The site on this MpsC domain-containing protein, from the Na+-translocating membrane potential-generating system of Pseudomonadota, poses a problem of mixed chemistry. It is mostly helical, with leucines, isoleucines and a tyrosine lying close to polar and charged side chains. A binder has to cover the greasy surface without stranding those polar groups. All structures and binding effects here come from computation rather than experiment.

The target sequence is: MAGFSSLGEFKQALTRDYNRINSSIFASGVVTLKIDVLEDRISMLAVHKRQPALQTLSRENTHIADLADLYLIKAFKKEMKQVLVDEYGLDVVAIFKDYDAAAQLSSTMVLLQKGV

The starting binder, a 94-residue minibinder, is: DDDDDDDDDAESANNLLAQVAVYLIQNPNNLEEVIKRIRKFIKKANILVKAILQAVLEPLESIDGKEAVALIRELAPLFRRLAAASSSSSSSSQ

In silico complex, binder last:
Amino acid sequence: MAGFSSLGEFKQALTRDYNRINSSIFASGVVTLKIDVLEDRISMLAVHKRQPALQTLSRENTHIADLADLYLIKAFKKEMKQVLVDEYGLDVVAIFKDYDAAAQLSSTMVLLQKGV
Amino acid sequence: DDDDDDDDDAESANNLLAQVAVYLIQNPNNLEEVIKRIRKFIKKANILVKAILQAVLEPLESIDGKEAVALIRELAPLFRRLAAASSSSSSSSQ
Repeated sequence: MAGFSSLGEFKQALTRDYNRINSSIFASGVVTLKIDVLEDRISMLAVHKRQPALQTLSRENTHIADLADLYLIKAFKKEMKQVLVDEYGLDVVAIFKDYDAAAQLSSTMVLLQKGV
Repeated sequence: DDDDDDDDDAESANNLLAQVAVYLIQNPNNLEEVIKRIRKFIKKANILVKAILQAVLEPLESIDGKEAVALIRELAPLFRRLAAASSSSSSSSQ
């Protein structure tokens, strides 16, 4: 289990890293986070509010707000991949991430070459 | 003065945008210099400010100087709001 003694220990570590990265990049807290581990995939579904400045920007210029969200998502994926590879020793093929502002939901899917 | 030495990237971005707006009004044909200054600031900015300024750079490369001034000035309330949020502390009991 990527150097962890149990799936529970793995999920706890990943929760800490997800919350740290999310706070650093989106400057907002995670209300809930659900992690599901499959053989070759890690699914992370989070409830968190959009940063208020981005809400204001969206009302003024939706296109710029959408591009800013994209850059924040790219930054999150880069930091998460670095953690999964360097600290967890996982062979990451891809990370998919999107945020639905109306639902206040973020979905992150990590695809692994050889599994957790 | 002691705790006011912390550089707030949002306040610095607001100051930058004010400066480049004035510059561009005075030099409407030199949008390239404005883009250069924004890119330099982005390299040191925190991720939220960086993301917003990167999003702004994309249309700047395709519009004229008048449109660029309007766009840059549209951002002032955003960065003032970000700076205000950064200066408020939630360091109570946690």

This binder has no reliably predicted placement on the target. Each variant is compared with the reference, the best design so far, which is initially the starting sequence.

## Variant 1

The binding call for I47L, L48N and E58N is a predicted loss. All three sit in binder helix 3, where they reshape one hydrophobic side chain, make another polar and remove a negative charge. Neither version docks convincingly, so contacts cannot explain the result.

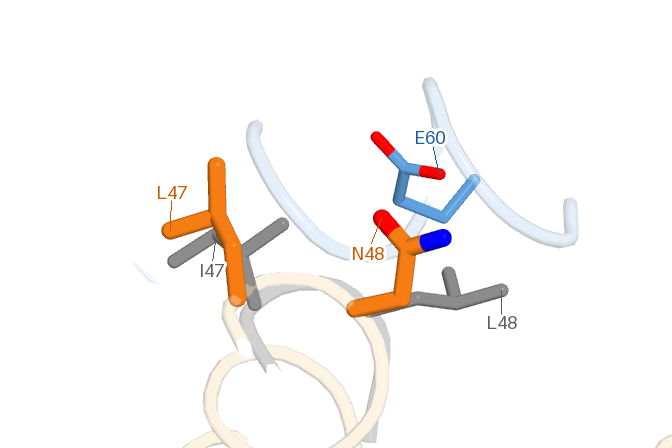
L48N and I47L are shown with target E60, the old binder laid onto the new pose, with old side chains gray, new ones orange and target residues blue. Here and below, any dashes link polar atoms that lie close in one sampled model; a bond that most other predictions lack is treated as absent in the text.

## Variant 2

The thing to know about A55T, L71V and L82V is that they weaken the modelled interaction. Each introduces a beta-branched residue, one in helix 3 and two in helix 4. Helices tend to tolerate these less well than alanine or leucine, a possible cost, though the placement remains unresolved.

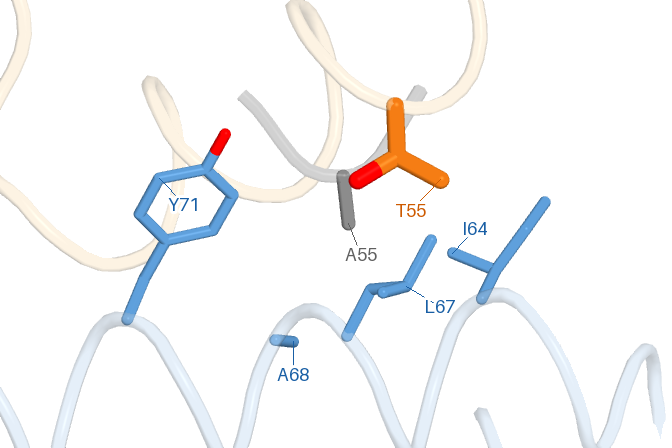
A55T is shown with target I64, L67, A68 and Y71.

## Variant 3

When you put A51L, A55V and E74N into the binder, predicted affinity falls. Two small alanines in helix 3 gain bulk, and helix 4 loses a charge. Extra hydrophobic surface helps only where there is room to bury it, and no dependable interface appears.

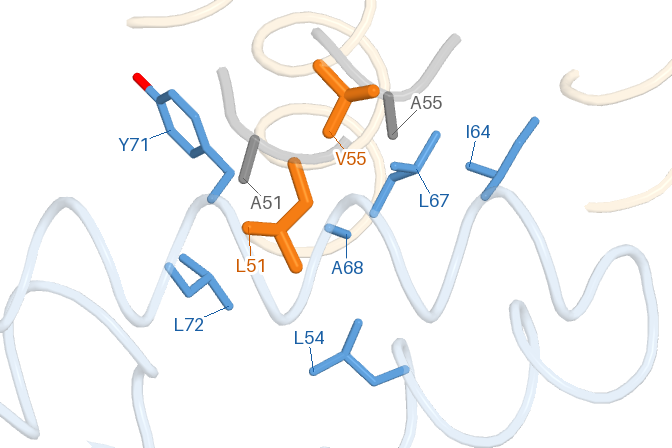
A55V and A51L are shown with target L54, I64, L67, A68, Y71 and L72.

## Variant 4

With I52L, L71M and L78I, the binder is expected to grip the target less well. These swaps in helices 3 and 4 change shape while roughly preserving size and hydrophobicity. The docking is still too uncertain to say which matters.

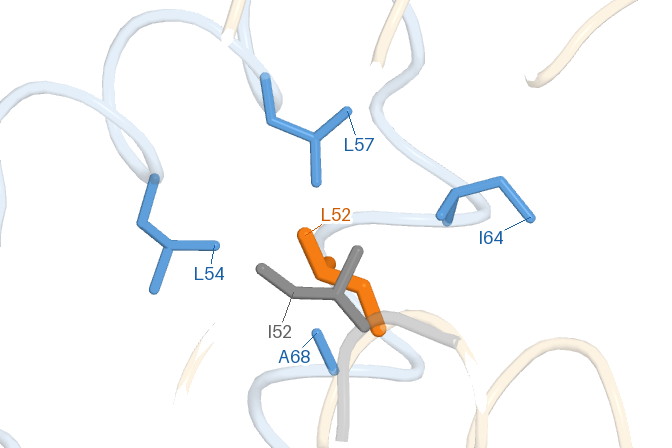
I52L is shown with target L54, L57, I64 and A68.

## Variant 5

The model reports impaired binding for A55M, L71N and E74D. Helix 3 gains a long, flexible side chain, while helix 4 takes two short polar residues that are poor helix formers. That may hurt, but there are no trustworthy contacts to check.

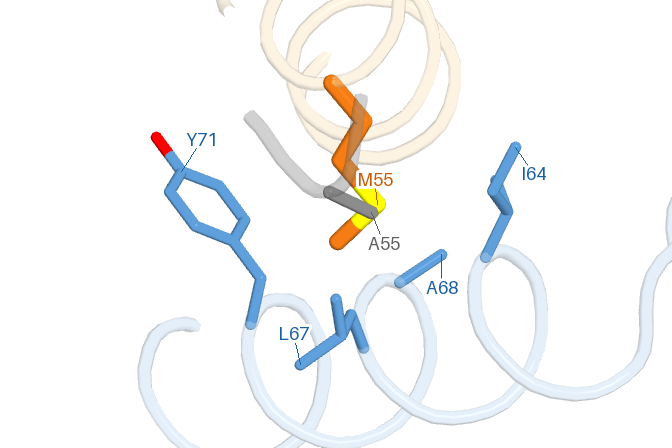
A55M is shown with target I64, L67, A68 and Y71.

## Variant 6

Predicted binding under I52M, E74Y and L82F is impaired. Methionine loosens the shape at position 52, and two aromatic rings arrive on helix 4. The added surface yields no credible binding mode.

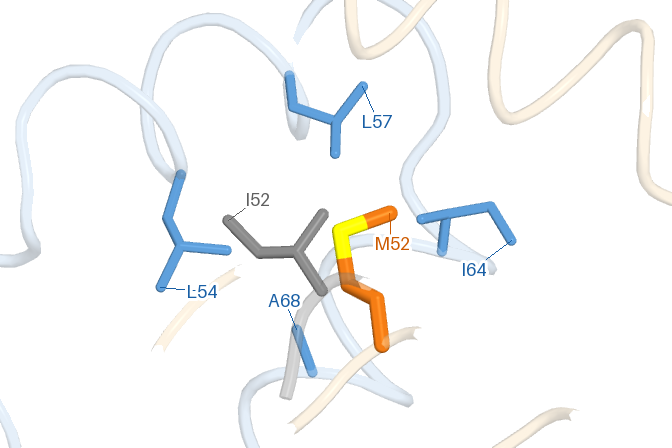
I52M is shown with target L54, L57, I64 and A68.

## Variant 7

For I47F, L75A and L82M, the computed call is a loss. Helix 3 gains a ring, while helix 4 has one leucine trimmed and another made unbranched. With the complex unsettled, no single swap can be blamed.

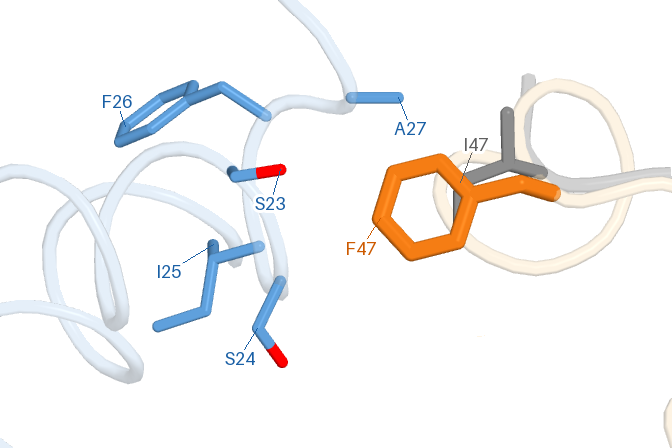
I47F is shown with target S23 through A27, the old binder laid onto the new pose.

## Variant 8

A55T, E58H and L75I weaken the predicted interaction. Both helices gain a beta-branched residue, and an imidazole replaces an acid in helix 3. Again there is no firm placement from which to read a cause.

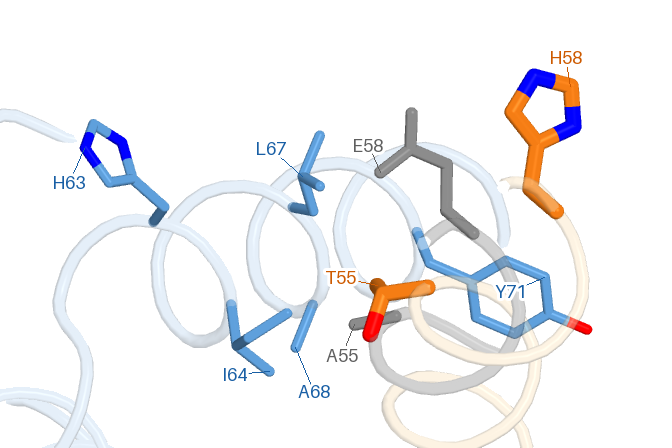
A55T and E58H are shown with target H63, I64, L67, A68 and Y71.

## Variant 9

Put A51T, A55L and E58M into the binder, and modelled affinity drops. These lie on successive turns of helix 3, so one face becomes bulkier and loses a charge. It finds no definite seat on the target.

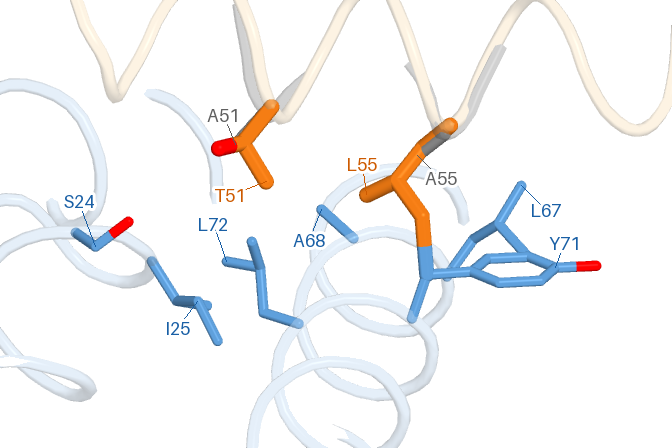
A55L and A51T are shown with target S24, I25, L67, A68, Y71 and L72, the old binder laid onto the new pose.

## Variant 10

With A55D, L78Y and R81K, the computed grip is worse. Aspartate adds a charge to helix 3 that would be costly to bury. In helix 4, position 78 grows and position 81 stays positive but loses its guanidinium. The geometry is too doubtful to separate these effects.

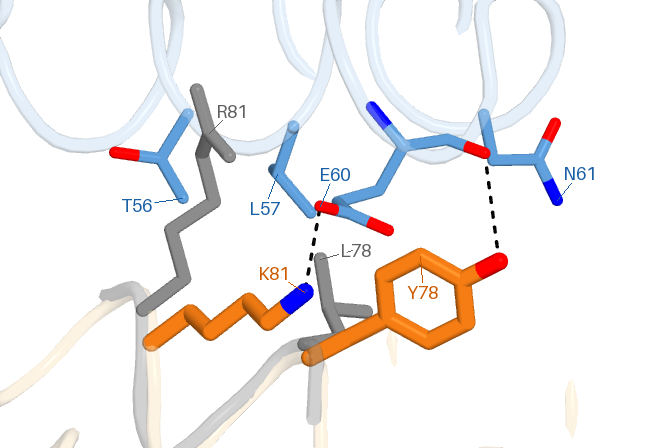
L78Y and R81K are shown with target T56, L57, E60 and N61, the old binder laid onto the new pose.

## Variant 11

Modelling I47H, Q54F and L82N gives impaired binding. Hydrophobic positions in helices 3 and 4 turn polar, while a glutamine in helix 3 becomes aromatic. This redistribution leaves the binder without a clear orientation.

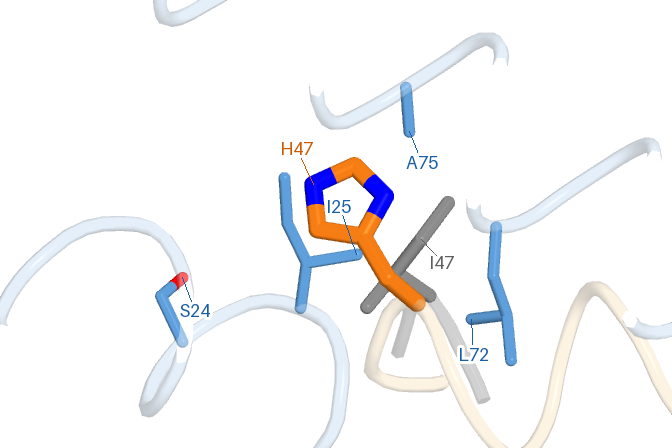
I47H is shown with target S24, I25, L72 and A75.

## Variant 12

Under A51L, R81Y and L82V, binding is expected to suffer. Position 51 grows, and helix 4 trades a positive charge for a phenol ring beside a shortened hydrophobic residue. No reliable contacts account for the drop.

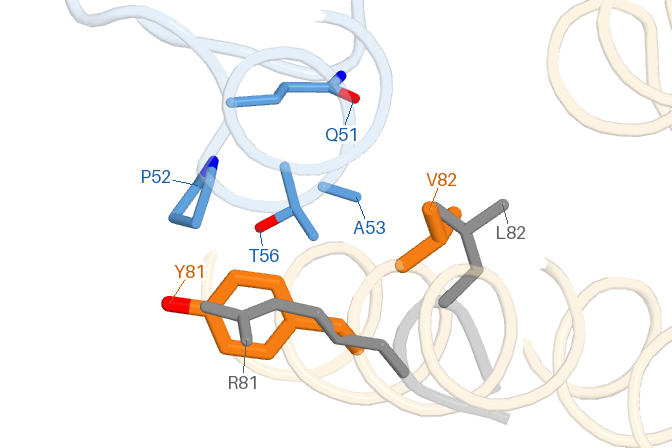
R81Y and L82V are shown with target Q51, P52, A53 and T56.

## Variant 13

The predicted call for A55N, R81Y and L82F is a loss. An amide enters helix 3, and adjacent aromatics enter helix 4. The placement stays ambiguous, and the starting sequence remains the reference.

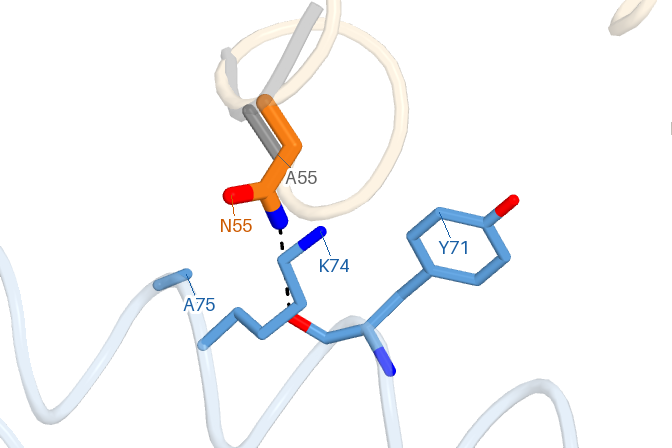
A55N is shown with target Y71, K74 and A75, the old binder laid onto the new pose.

## Variant 14

The thing to know about E74Q, L78A and L82M is that they greatly strengthen the predicted interaction. A defined interface now appears, with all three helix 4 residues in it. Binder Q74 lies against target E60 and hydrogen bonds to target N61. Binder A78 meets target L57, and binder M82 rests on target A53.

I would infer that glutamine removes repulsion from target E60 while keeping the reach for N61, which the shorter asparagine may lack. Alanine may allow a closer approach than leucine, isoleucine or tyrosine at 78. No swap is isolated, though, and L82M also appears in variant 7, so it does not guarantee a gain. All three carry forward in the new reference.

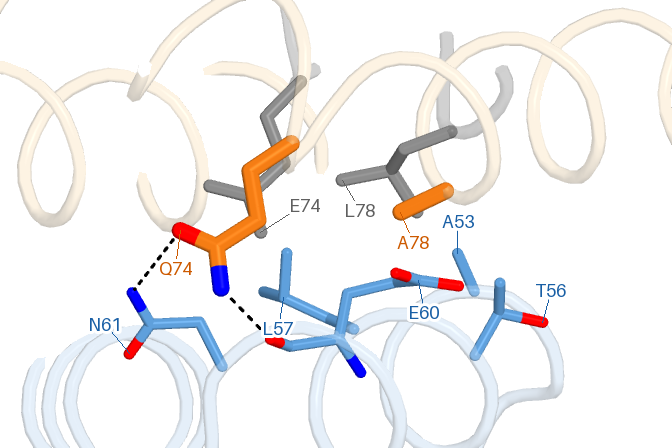
L78A and E74Q are shown with target A53, T56, L57, E60 and N61.

## Variant 15

When you add Q54E, V56I and S89R, predicted affinity rises. In helix 3, binder V56 only grazes target I64, whereas isoleucine, one carbon larger, packs against it. Position 54 lies on target Y71 as either glutamine or glutamate, and binder K50 now joins it there. Loop position 89 makes no lasting target contact before or after.

Better filling beside target I64 is a plausible reason. Binder E54 might also steady K50, one turn away, through charge attraction. The credit cannot be divided, and all three swaps enter the reference.

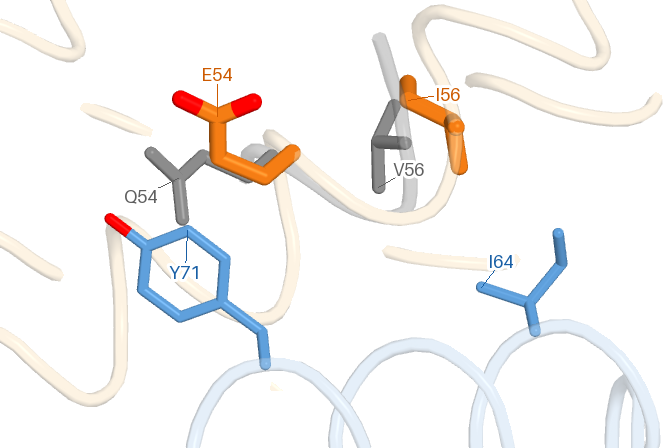
Q54E and V56I are shown with target I64 and Y71.

## Variant 16

With P59S, I72L and S91A, the binder is predicted to grip far worse. Binder P59, in helix 3, packs its ring against target I64, while serine merely brushes target I64 and L67. Positions 72, in helix 4, and 91, in a loop, have no persistent target contact in either form.

Elsewhere, binder L48, K50 and A55 lose their packing on target L54, Y71 and I64, respectively. New hydrogen bonds, from binder E58 to target Y71 and binder Q74 to the target E60 backbone, do not compensate, nor does binder A78 reaching target T56. Proline may supply both a nonpolar contact and a helpful backbone shape, although I72L could act indirectly. The reference stands.

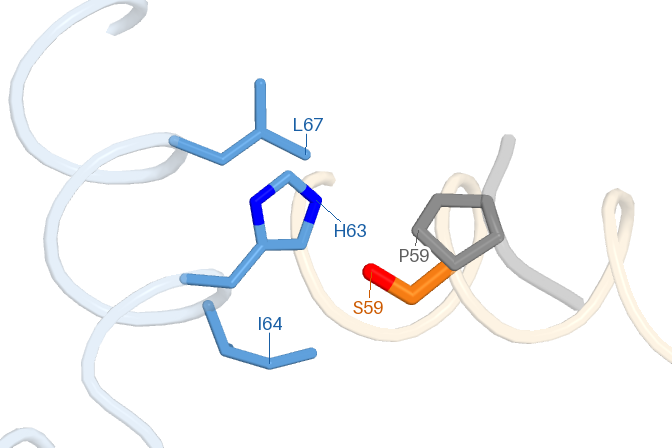
P59S is shown with target H63, I64 and L67.

## Variant 17

The model gives impaired binding for L24F, E54N and S86A. Positions 24 and 86, in helices 1 and 4, form no steady target contact either way. Binder N54 still touches target Y71, as glutamate does, but its neighbours shift. Binder K50 leaves target Y71, binder I56 loses target I64, and binder L48 moves from target L54 to L72. Binder A55 now packs on target Y71, and binder E58 hydrogen bonds to it.

The shorter asparagine may support helix 3 less well than glutamate or glutamine, though the distant swaps could contribute. None is kept.

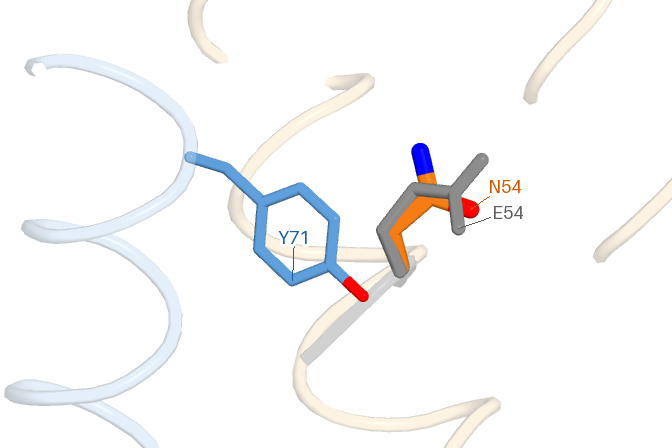
E54N is shown with target Y71.

## The resulting design

Variant 15 is the best overall, combining Q54E, V56I, E74Q, L78A, L82M and S89R. It has a confidently modelled interface and is predicted to bind far better than the start.

Its sequence is: DDDDDDDDDAESANNLLAQVAVYLIQNPNNLEEVIKRIRKFIKKANILVKAILEAILEPLESIDGKEAVALIRQLAPAFRRMAAASSSRSSSSQ

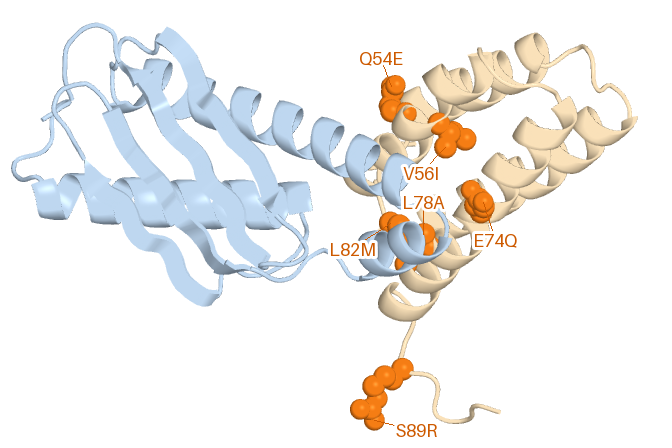
The whole final complex is shown with the target pale blue, the binder pale orange and side chains that differ from the start as orange spheres.

## What the target wants

The predictions favor a close, largely nonpolar fit along binder helices 3 and 4. Binder A55, I56, P59 and L71 gather around target I64. Binder I47, K50, A51 and E54 cover target Y71, with a long polar side chain apparently preferred at 54. Hydrophobic binder L48 and I52 meet target L54, and I52 also reaches target L57.

On helix 4, the favored combination is a neutral amide at 74 for target E60 and N61, a small residue at 78 against target A53 and L57, and methionine at 82 over target A53. Binder P77 also packs on target E60. Binder R81 packs on target P52 and A53 and hydrogen bonds to target T56, though its proximity to target R59 may carry an electrostatic cost.

The predictions argue against extra bulk at binder positions 51, 55 and 78, an acid facing target E60, and giving up binder P59 or helix 3 packing for new hydrogen bonds. These cautions are tentative, since every swap comes with companions and many are tested in a binder with no settled placement.